An alanine flanked by long, charged side chains marks this site on the outer-membrane lipoprotein LolB from Wohlfahrtiimonas. It lies on a sheet of strands, and a 64-residue minibinder rests its second helix over it while reaching a neighboring patch with its N-terminal loop. All structures and outcomes here are computed predictions, with no experimental check.

The target sequence is: MSIKRLGLAAAAVLIMTGCATHIPDPNQPLESYTAIGRAALKAPNNSGQASFNWQQISPENLKVIIQGPLGSGRIDLVVTPTESTLKTDDQTYKSESPDVLFSEITGFDWPISGMTSWIVGEPGAASTLVKRDAQNRIESFDEDGWHVEYKKWGHYKQRDIPKTIELTRDNVRLRLLVEHWLY

The starting binder is: SRNSMRYMPVSMRREILAQIRRDLSAARGAYAAAGGKSEALRRRVEALEDDAGFYEFELEGEDQ

Co-folded model of the target and the binder:
Amino acid sequence: MSIKRLGLAAAAVLIMTGCATHIPDPNQPLESYTAIGRAALKAPNNSGQASFNWQQISPENLKVIIQGPLGSGRIDLVVTPTESTLKTDDQTYKSESPDVLFSEITGFDWPISGMTSWIVGEPGAASTLVKRDAQNRIESFDEDGWHVEYKKWGHYKQRDIPKTIELTRDNVRLRLLVEHWLY
Amino acid sequence: SRNSMRYMPVSMRREILAQIRRDLSAARGAYAAAGGKSEALRRRVEALEDDAGFYEFELEGEDQ
């Protein structure tokens, strides 16, 4: 029964921490959030639009729901530290790589793993060529073969947070419009 | 069956953008008529501007 006592203590700590973090410190990285919006992709032989619901508990624990126009074609992607699972209407697929899994099943080359920090305006540790605008907010950077541009910033709950993001890699272009934030 | 993202025809997307642009023009007029003081109209103008930009990105360089 020692596991129950340890689990109870851990649960109590998590409950207290969760209650205290409804308004995250704007001077620290934003690691837990929900972002809801739309994405457009352009590639030489493949283009499309989708809505997304990006639910992130941590950079290694997230769920992304993606739907096409008029709700057509739903994809649920769940990422954990050890495994990614992609569910369609018909089947469930698994891989250690969420980027490979998403690309192979949808045909769209989205950088899921990088977006965990990029969507909130935060270059990762491997970023280069970081440029800032006149308000000292990130304007663009390169990371993992992608060029990331923050075309428009918003402000929500004491934090400057991206509104419009463009990503390019080779001949693939993505534009994200984040319409709602929850954090 | 395919469960990938789907797209709309270019002609449909152009018609949507044209409607967004008409709605944006009307919303800007209403906002100005309210003296630039309506938060609801300001949010509507911003949402329509974001919508227009989203479709303009996708349609950039498309032949018709």
């Amino acid at each position: 029964m020692s596991i129950k006592r340890l689990g109870l203590a851990a649960a109590a700590v998590l409950i207290m921490t969760g209650c205290a973090t409804h308004i995250p410190d704007p001077n620290q990285p934003l690691e837990s959030y929900t972002a809801i919006g739309r994405a457009a992709l352009k590639a030489p032989n493949n283009s499309g639009q989708a809505s997304f619901n990006w639910q992130q508990i941590s950079p290694e624990n997230l769920k992304v729901i993606i739907q096409g126009p008029l709700g057509s074609g739903r994809i649920d992607l769940v990422v954990t530290p050890t495994e990614s699972t992609l569910k369609t209407d018909d089947q469930t697929y698994k891989s250690e790589s969420p980027d490979v899994l998403f690309s192979e099943i949808t045909g769209f080359d989205w950088p899921i793993s990088g977006m965990t920090s990029w969507i909130v305006g935060e270059p990762g540790a491997a970023s280069t060529l970081v440029k800032r605008d006149a308000q000292n907010r990130i304007e663009s950077f390169d990371e993992d073969g992608w060029h990331v541009e923050y075309k428009k910033w918003g402000h929500y709950k004491q934090r400057d947070i991206p509104k419009t993001i463009e990503l390019t890699r080779d001949n693939v272009r993505l534009r994200l419009l984040v319409e709602h934030w929850l954090y | 069956s395919r469960n990938s993202m789907r797209y709309m025809p270019v002609s449909m997307r152009r018609e949507i953008l044209a409607q967004i642009r008409r709605d944006l023009s009307a919303a800007r007029g209403a906002y100005a008529a309210a003296g630039g003081k309506s938060e609801a109209l300001r949010r509507r103008v911003e949402a329509l501007e974001d919508d227009a930009g989203f479709y303009e990105f996708e349609l950039e360089g498309e032949d018709q």

That alanine is the target's Ala40. Each variant is compared with the parent, the best design up to that point, which at first is the starting binder.

The first variant changes the binder's phenylalanine 57 to tyrosine. From the second helix, Phe57 lies against target Ala40, Lys42, Glu166, Arg173, Leu174 and Arg175, and its backbone hydrogen-bonds to Lys42. The substitution is expected to reduce affinity and is not kept. Tyrosine retains the backbone bond but loses Arg173 and Leu174, which suggests that the ring must shift to accommodate the hydroxyl.

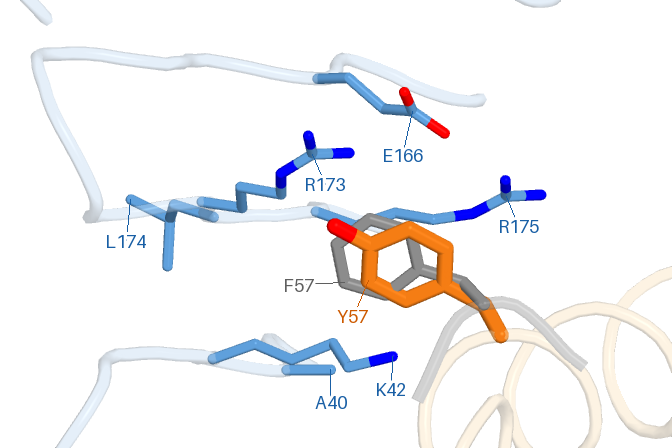
Phenylalanine 57 to tyrosine, with the old side chain gray, the new one orange, and target residues including Ala40, Lys42 and Arg173 blue. The close-ups each come from a single predicted structure, whose polar contacts are dashed; the text goes by what most predictions agree on, which may be fewer bonds.

The next variant combines methionine 8 to glutamate with phenylalanine 57 to asparagine. The binder's Met8, in the N-terminal loop, touches target Pro69, while Phe57 covers the Ala40 patch. A large reduction in affinity is expected, so the parent stays. The binder can no longer be placed reliably on the target. Both substitutions swap a nonpolar contact for a polar group, and either could be responsible.

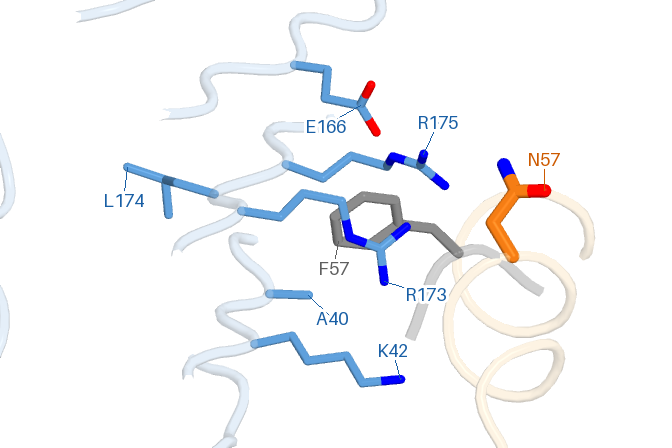
Phenylalanine 57 to asparagine, near target Ala40, Lys42 and Arg175.

Also on the second helix, aspartate 51 to isoleucine replaces a residue that forms a salt bridge with target Arg38 but sits near the like charge of target Glu179. Expected affinity is essentially unchanged, and the parent is retained. The isoleucine leans against Arg38. Nonpolar contact and relief from repulsion may roughly repay the lost salt bridge.

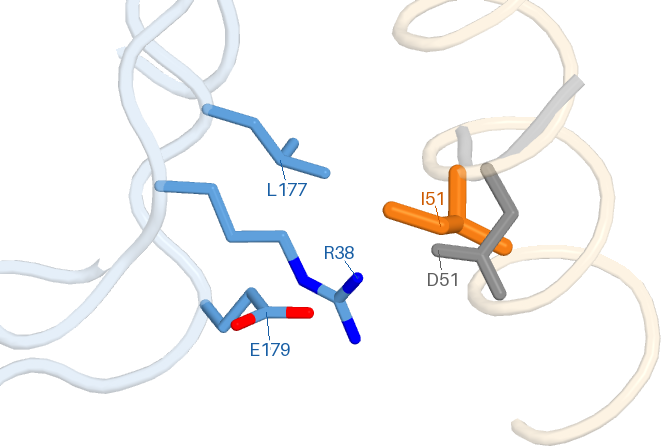
Aspartate 51 to isoleucine, beside target Arg38, Leu177 and Glu179.

Phenylalanine 54 to histidine alters a ring on the same helix that covers target Arg38, Ala39, Ala40 and Gln49. This is expected to reduce affinity, and Phe54 remains. Histidine keeps those neighbors and adds a hydrogen bond to target Arg175, but the binder loses the salt bridge from Asp50 to target Lys163 and the backbone bond from Phe57 to target Lys42. A smaller, more polar ring probably covers the alanines less well, so an added hydrogen bond need not be a net gain.

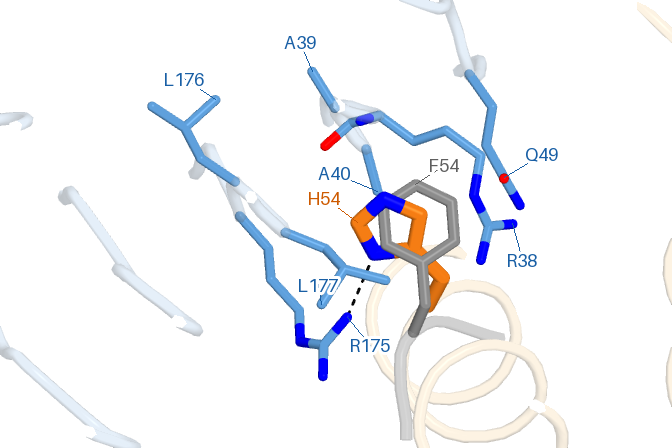
Phenylalanine 54 to histidine, with target Arg38, Ala40, Gln49 and Arg175.

With phenylalanine 57 to aspartate, a short acid replaces the binder ring that touches target Ala40, Lys42, Glu166 and the nearby arginines. Affinity is expected to fall sharply, and the variant is set aside. No dependable bound arrangement emerges. Lysine and arginine might seem to invite an acid, but their long hydrocarbon stems also offer a packing surface, which aspartate is probably too short and polar to use.

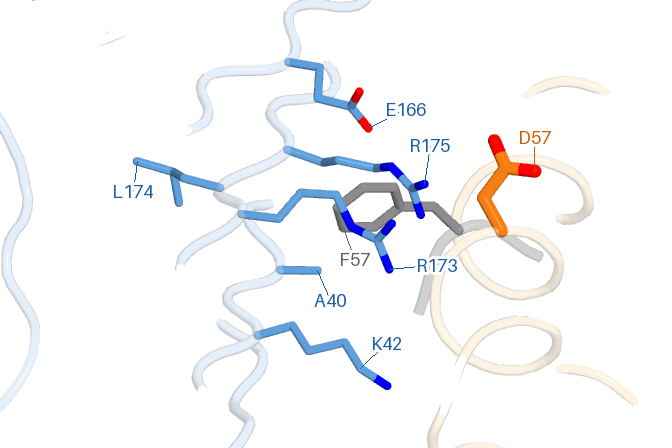
Phenylalanine 57 to aspartate, among target Lys42, Glu166, Arg173 and Arg175.

Another variant pairs arginine 2 to phenylalanine with aspartate 51 to leucine. In the binder's loop, Arg2 only grazes target Thr106, while Asp51 pairs with target Arg38. Together the substitutions are expected to enhance affinity, and this variant becomes the parent. Phe2 settles against target Ile75 and Thr106, and Leu51 against Arg38, plausibly burying more nonpolar surface. The neutral result for isoleucine at 51 hints that Phe2 matters more, but neither substitution is tested alone.

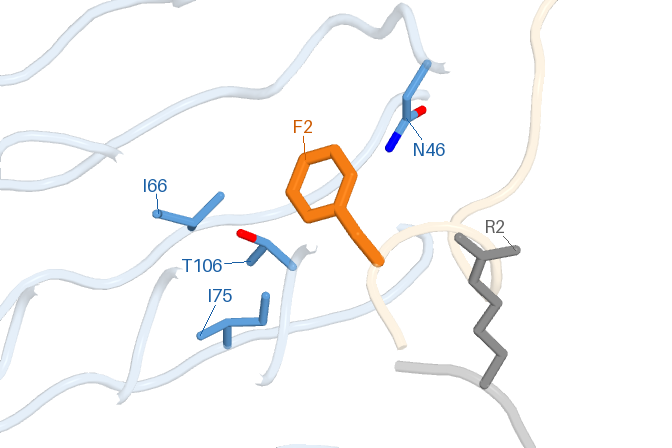
Arginine 2 to phenylalanine, with the old binder laid onto the new pose, near target Asn46, Ile66, Ile75 and Thr106.

In this parent, phenylalanine 57 to tyrosine is tried again, replacing a ring that touches target Ala40, Lys42, Glu166, Arg173 and Arg175. This time the expected reduction in affinity is large, and Phe57 stays. Tyrosine keeps the backbone bond to Lys42 but packs only against Arg175, and the binder's Glu60 loses its salt bridge to target Arg173. The same hydroxyl appears to be more disruptive in this background.

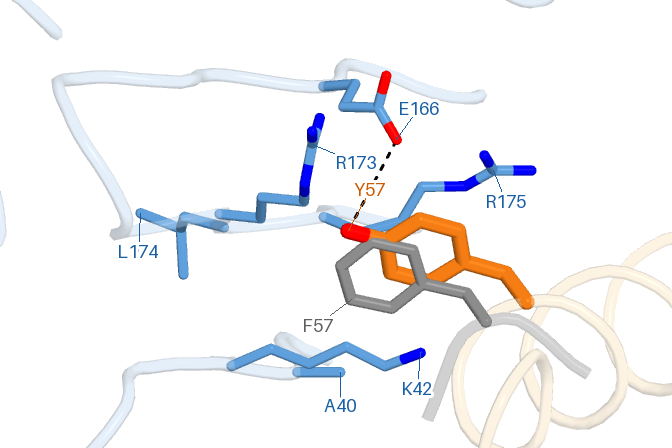
Phenylalanine 57 to tyrosine, beside target Ala40, Lys42, Arg173 and Arg175.

Phenylalanine 57 to isoleucine offers the same target patch, around Ala40 and Lys42, a branched aliphatic side chain. It is expected to reduce affinity greatly and is dropped. The binder's position becomes uncertain, leaving no new contacts to interpret. Hydrophobicity alone seems insufficient here, and the reach and flat face of the ring probably matter.

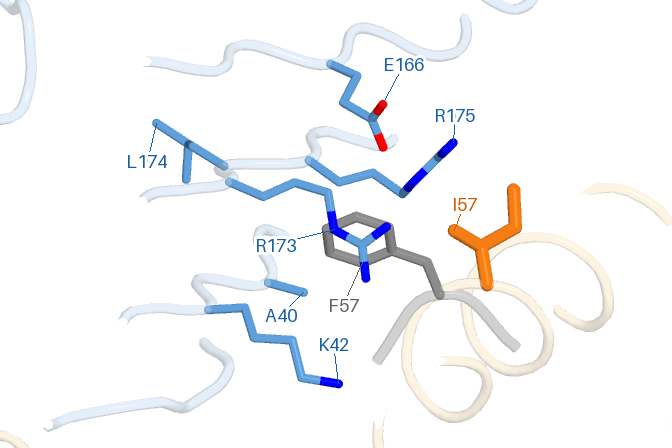
Phenylalanine 57 to isoleucine, with target Ala40, Lys42 and Glu166.

Aspartate 50 to glutamate and glutamate 60 to phenylalanine come together. On the binder's helix, Asp50 forms salt bridges with target Lys152 and Lys163 and touches Leu177. Just beyond the helix, the binder's Glu60 pairs with target Arg173 and bonds through its backbone to target Lys42. A steep loss of affinity is expected, leaving the parent in place. No reliable pose is found. Lengthening one acid and removing the other may upset charge pairing at both ends of this stretch, though their effects cannot be separated.

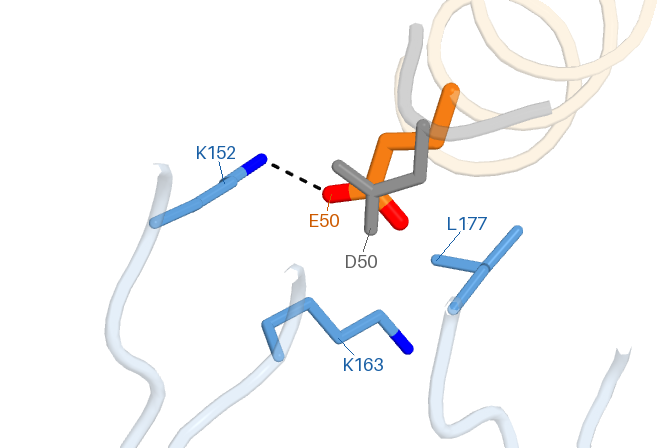
Aspartate 50 to glutamate, near target Lys152, Lys163 and Leu177.

Methionine 8 to isoleucine is then combined with phenylalanine 57 to isoleucine, changing the binder's contacts with target Pro69 and the Ala40 patch. The pair is expected to reduce affinity severely, and neither is kept. Again the binder has no well-defined placement. Isoleucine at 57 does similar damage alone, so this says little about position 8.

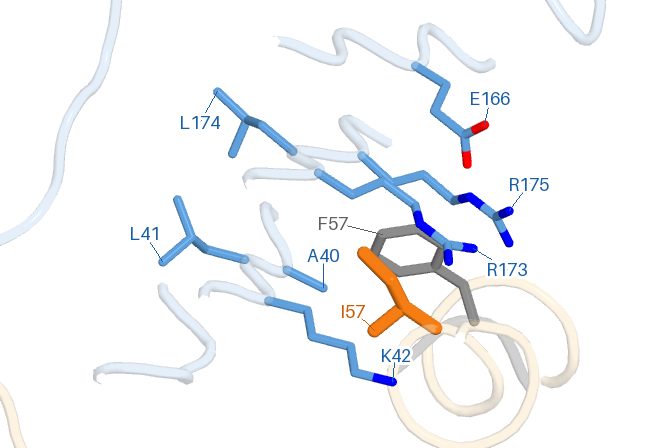
Phenylalanine 57 to isoleucine, near target Ala40, Leu41, Lys42 and Arg175.

Phenylalanine 54 to tryptophan enlarges the binder ring lying over target Arg38, Ala39, Ala40, Gln49 and Leu177. Expected affinity drops markedly, so the parent is unchanged. Tryptophan gains target Arg175 and gives up Gln49, while the binder's Tyr55 loses its hydrogen bond to Gln49 and its Phe57 loses target Glu166. The bulkier ring may displace its neighbors along the helix. Taken with histidine, this suggests that both size and polarity are constrained at position 54.

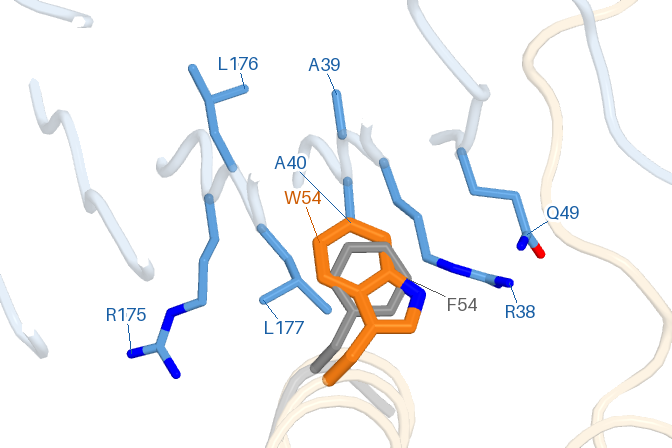
Phenylalanine 54 to tryptophan, with target Arg38, Ala40, Gln49 and Arg175.

Leucine 59 to tryptophan changes a residue late in the binder's second helix that only brushes target Lys42. The substitution is expected to reduce affinity substantially and is discarded. Tryptophan finds no lasting partner on the target, and the binder's Phe54 and Tyr55 both lose target Gln49. An indirect effect on the helix is possible, but the contacts do not explain so large a loss.

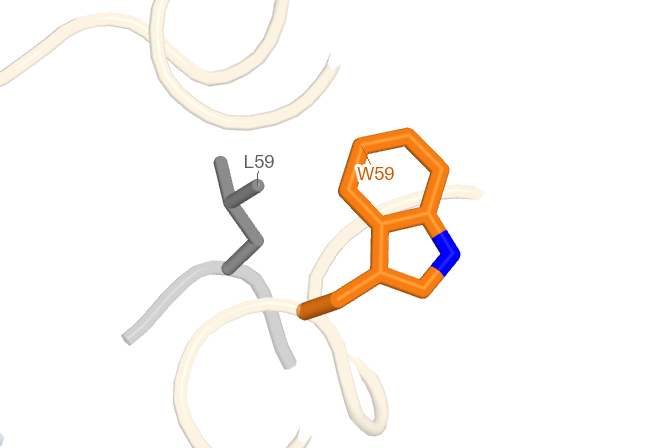
Leucine 59 to tryptophan, with no target residue close enough to be drawn.

Glutamate 60 to alanine trims the binder residue that pairs with target Arg173 and bonds through its backbone to target Lys42. A reduction in affinity is expected, and Glu60 is retained. Alanine preserves the backbone bond but cannot form the salt bridge, which points to a useful role for the charge.

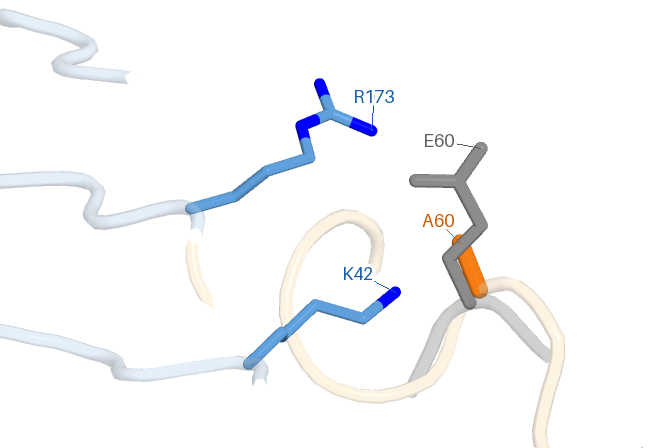
Glutamate 60 to alanine, beside target Lys42 and Arg173.

In the N-terminal loop, arginine 6 to phenylalanine replaces a residue whose contact is a backbone hydrogen bond to target Ser72. This is expected to enhance affinity, and the variant becomes the parent. Phe6 nestles among target Gly48, Gln49, Ala50, Ile66, Ile75 and Phe108, and its backbone bonds to that of Gln49. The binder's Met5 takes over the bond to Ser72. The ring likely fills a largely nonpolar hollow that suits a charged arginine poorly.

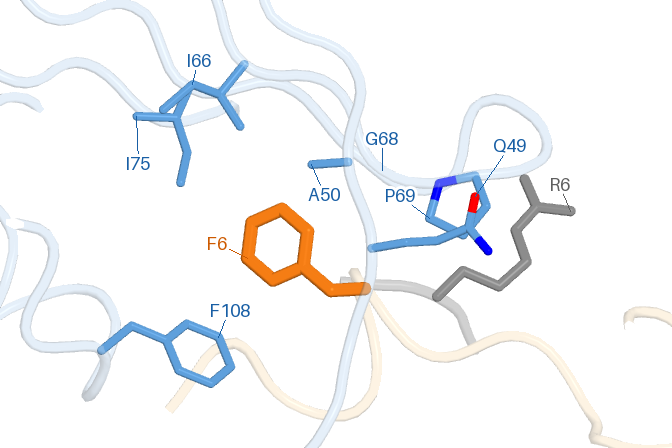
Arginine 6 to phenylalanine, with the old binder laid onto the new pose, among target Gln49, Ala50, Ile66, Ile75 and Phe108.

Glutamate 58 to leucine alters a binder helix residue that touches target Ala40 and Gln49 and hydrogen-bonds to the latter. Enhanced affinity is expected, and the substitution is carried into a new parent. Leucine keeps both neighbors without the hydrogen bond, and may be less costly to bury beside an alanine than a carboxylate is. The binder's loop also adjusts, which could contribute: Phe2 reaches target Leu41, Met8 meets target Leu70, and Asn3 forms a backbone bond with target Thr106.

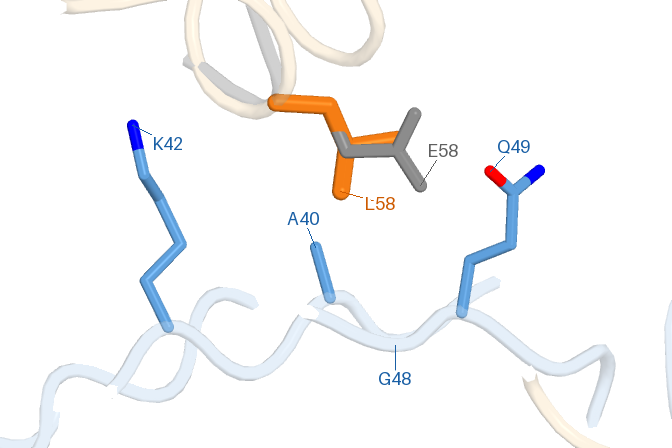
Glutamate 58 to leucine, near target Ala40, Lys42, Gly48 and Gln49.

Phenylalanine 2 to tyrosine adds a hydroxyl to a binder ring that now rests on target Leu41, Asn46, Ser47 and Gly48. Affinity is expected to stay about the same, so the parent stands. Tyrosine lies instead against target Ile105 and Thr106, and the binder's Asn3 loses its hold on Thr106. This end of the loop seems to have alternative resting places of similar value.

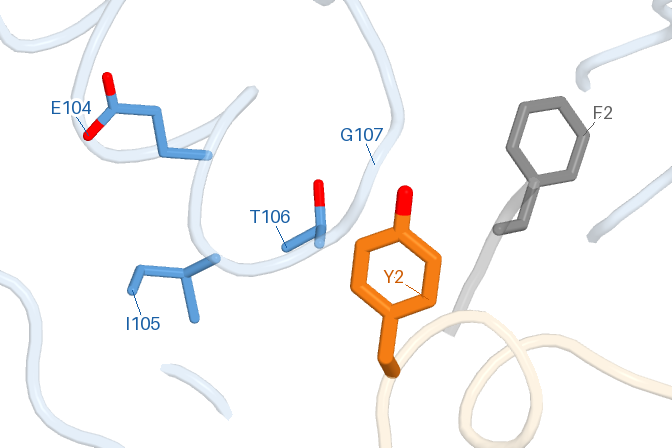
Phenylalanine 2 to tyrosine, with the old binder laid onto the new pose, beside target Glu104, Ile105, Thr106 and Gly107.

The best design overall carries arginine 2 to phenylalanine, arginine 6 to phenylalanine, aspartate 51 to leucine and glutamate 58 to leucine. Together they are expected to enhance affinity greatly over the starting binder, and the interface is predicted with confidence.

Its sequence is: SFNSMFYMPVSMRREILAQIRRDLSAARGAYAAAGGKSEALRRRVEALEDLAGFYEFLLEGEDQ

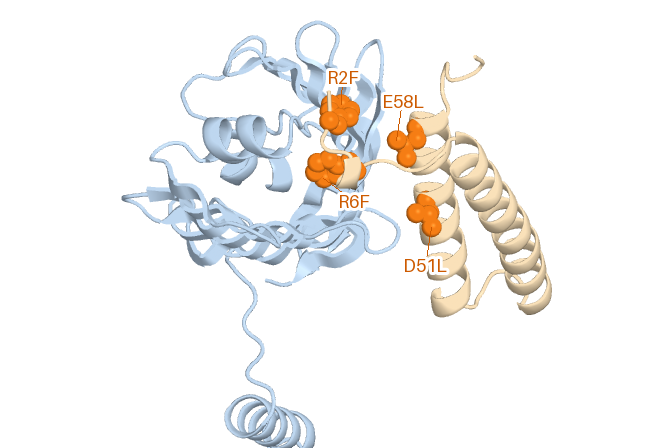
The whole final complex, with the target pale blue, the binder pale orange, and side chains that differ from the start as orange spheres.

For this target, the predictions favor a binder helix with phenylalanines at 54 and 57, covering target Ala40 and the stems of the surrounding basic residues. Leucine is favored at binder position 58, and an aliphatic side chain is accepted at 51. Acids suit the edges of this patch, with binder Glu46 and Asp50 facing target Lys152, Asp50 also reaching target Lys163, and Glu60 facing target Arg173, although only Glu60 is tested alone. In the binder's loop, the predictions favor phenylalanine at 6, against target Ile66 and Phe108, and accept either phenylalanine or tyrosine at 2. They argue against tyrosine, isoleucine or a small polar residue at 57, histidine or tryptophan at 54, tryptophan at 59, and removal of the charge at 60.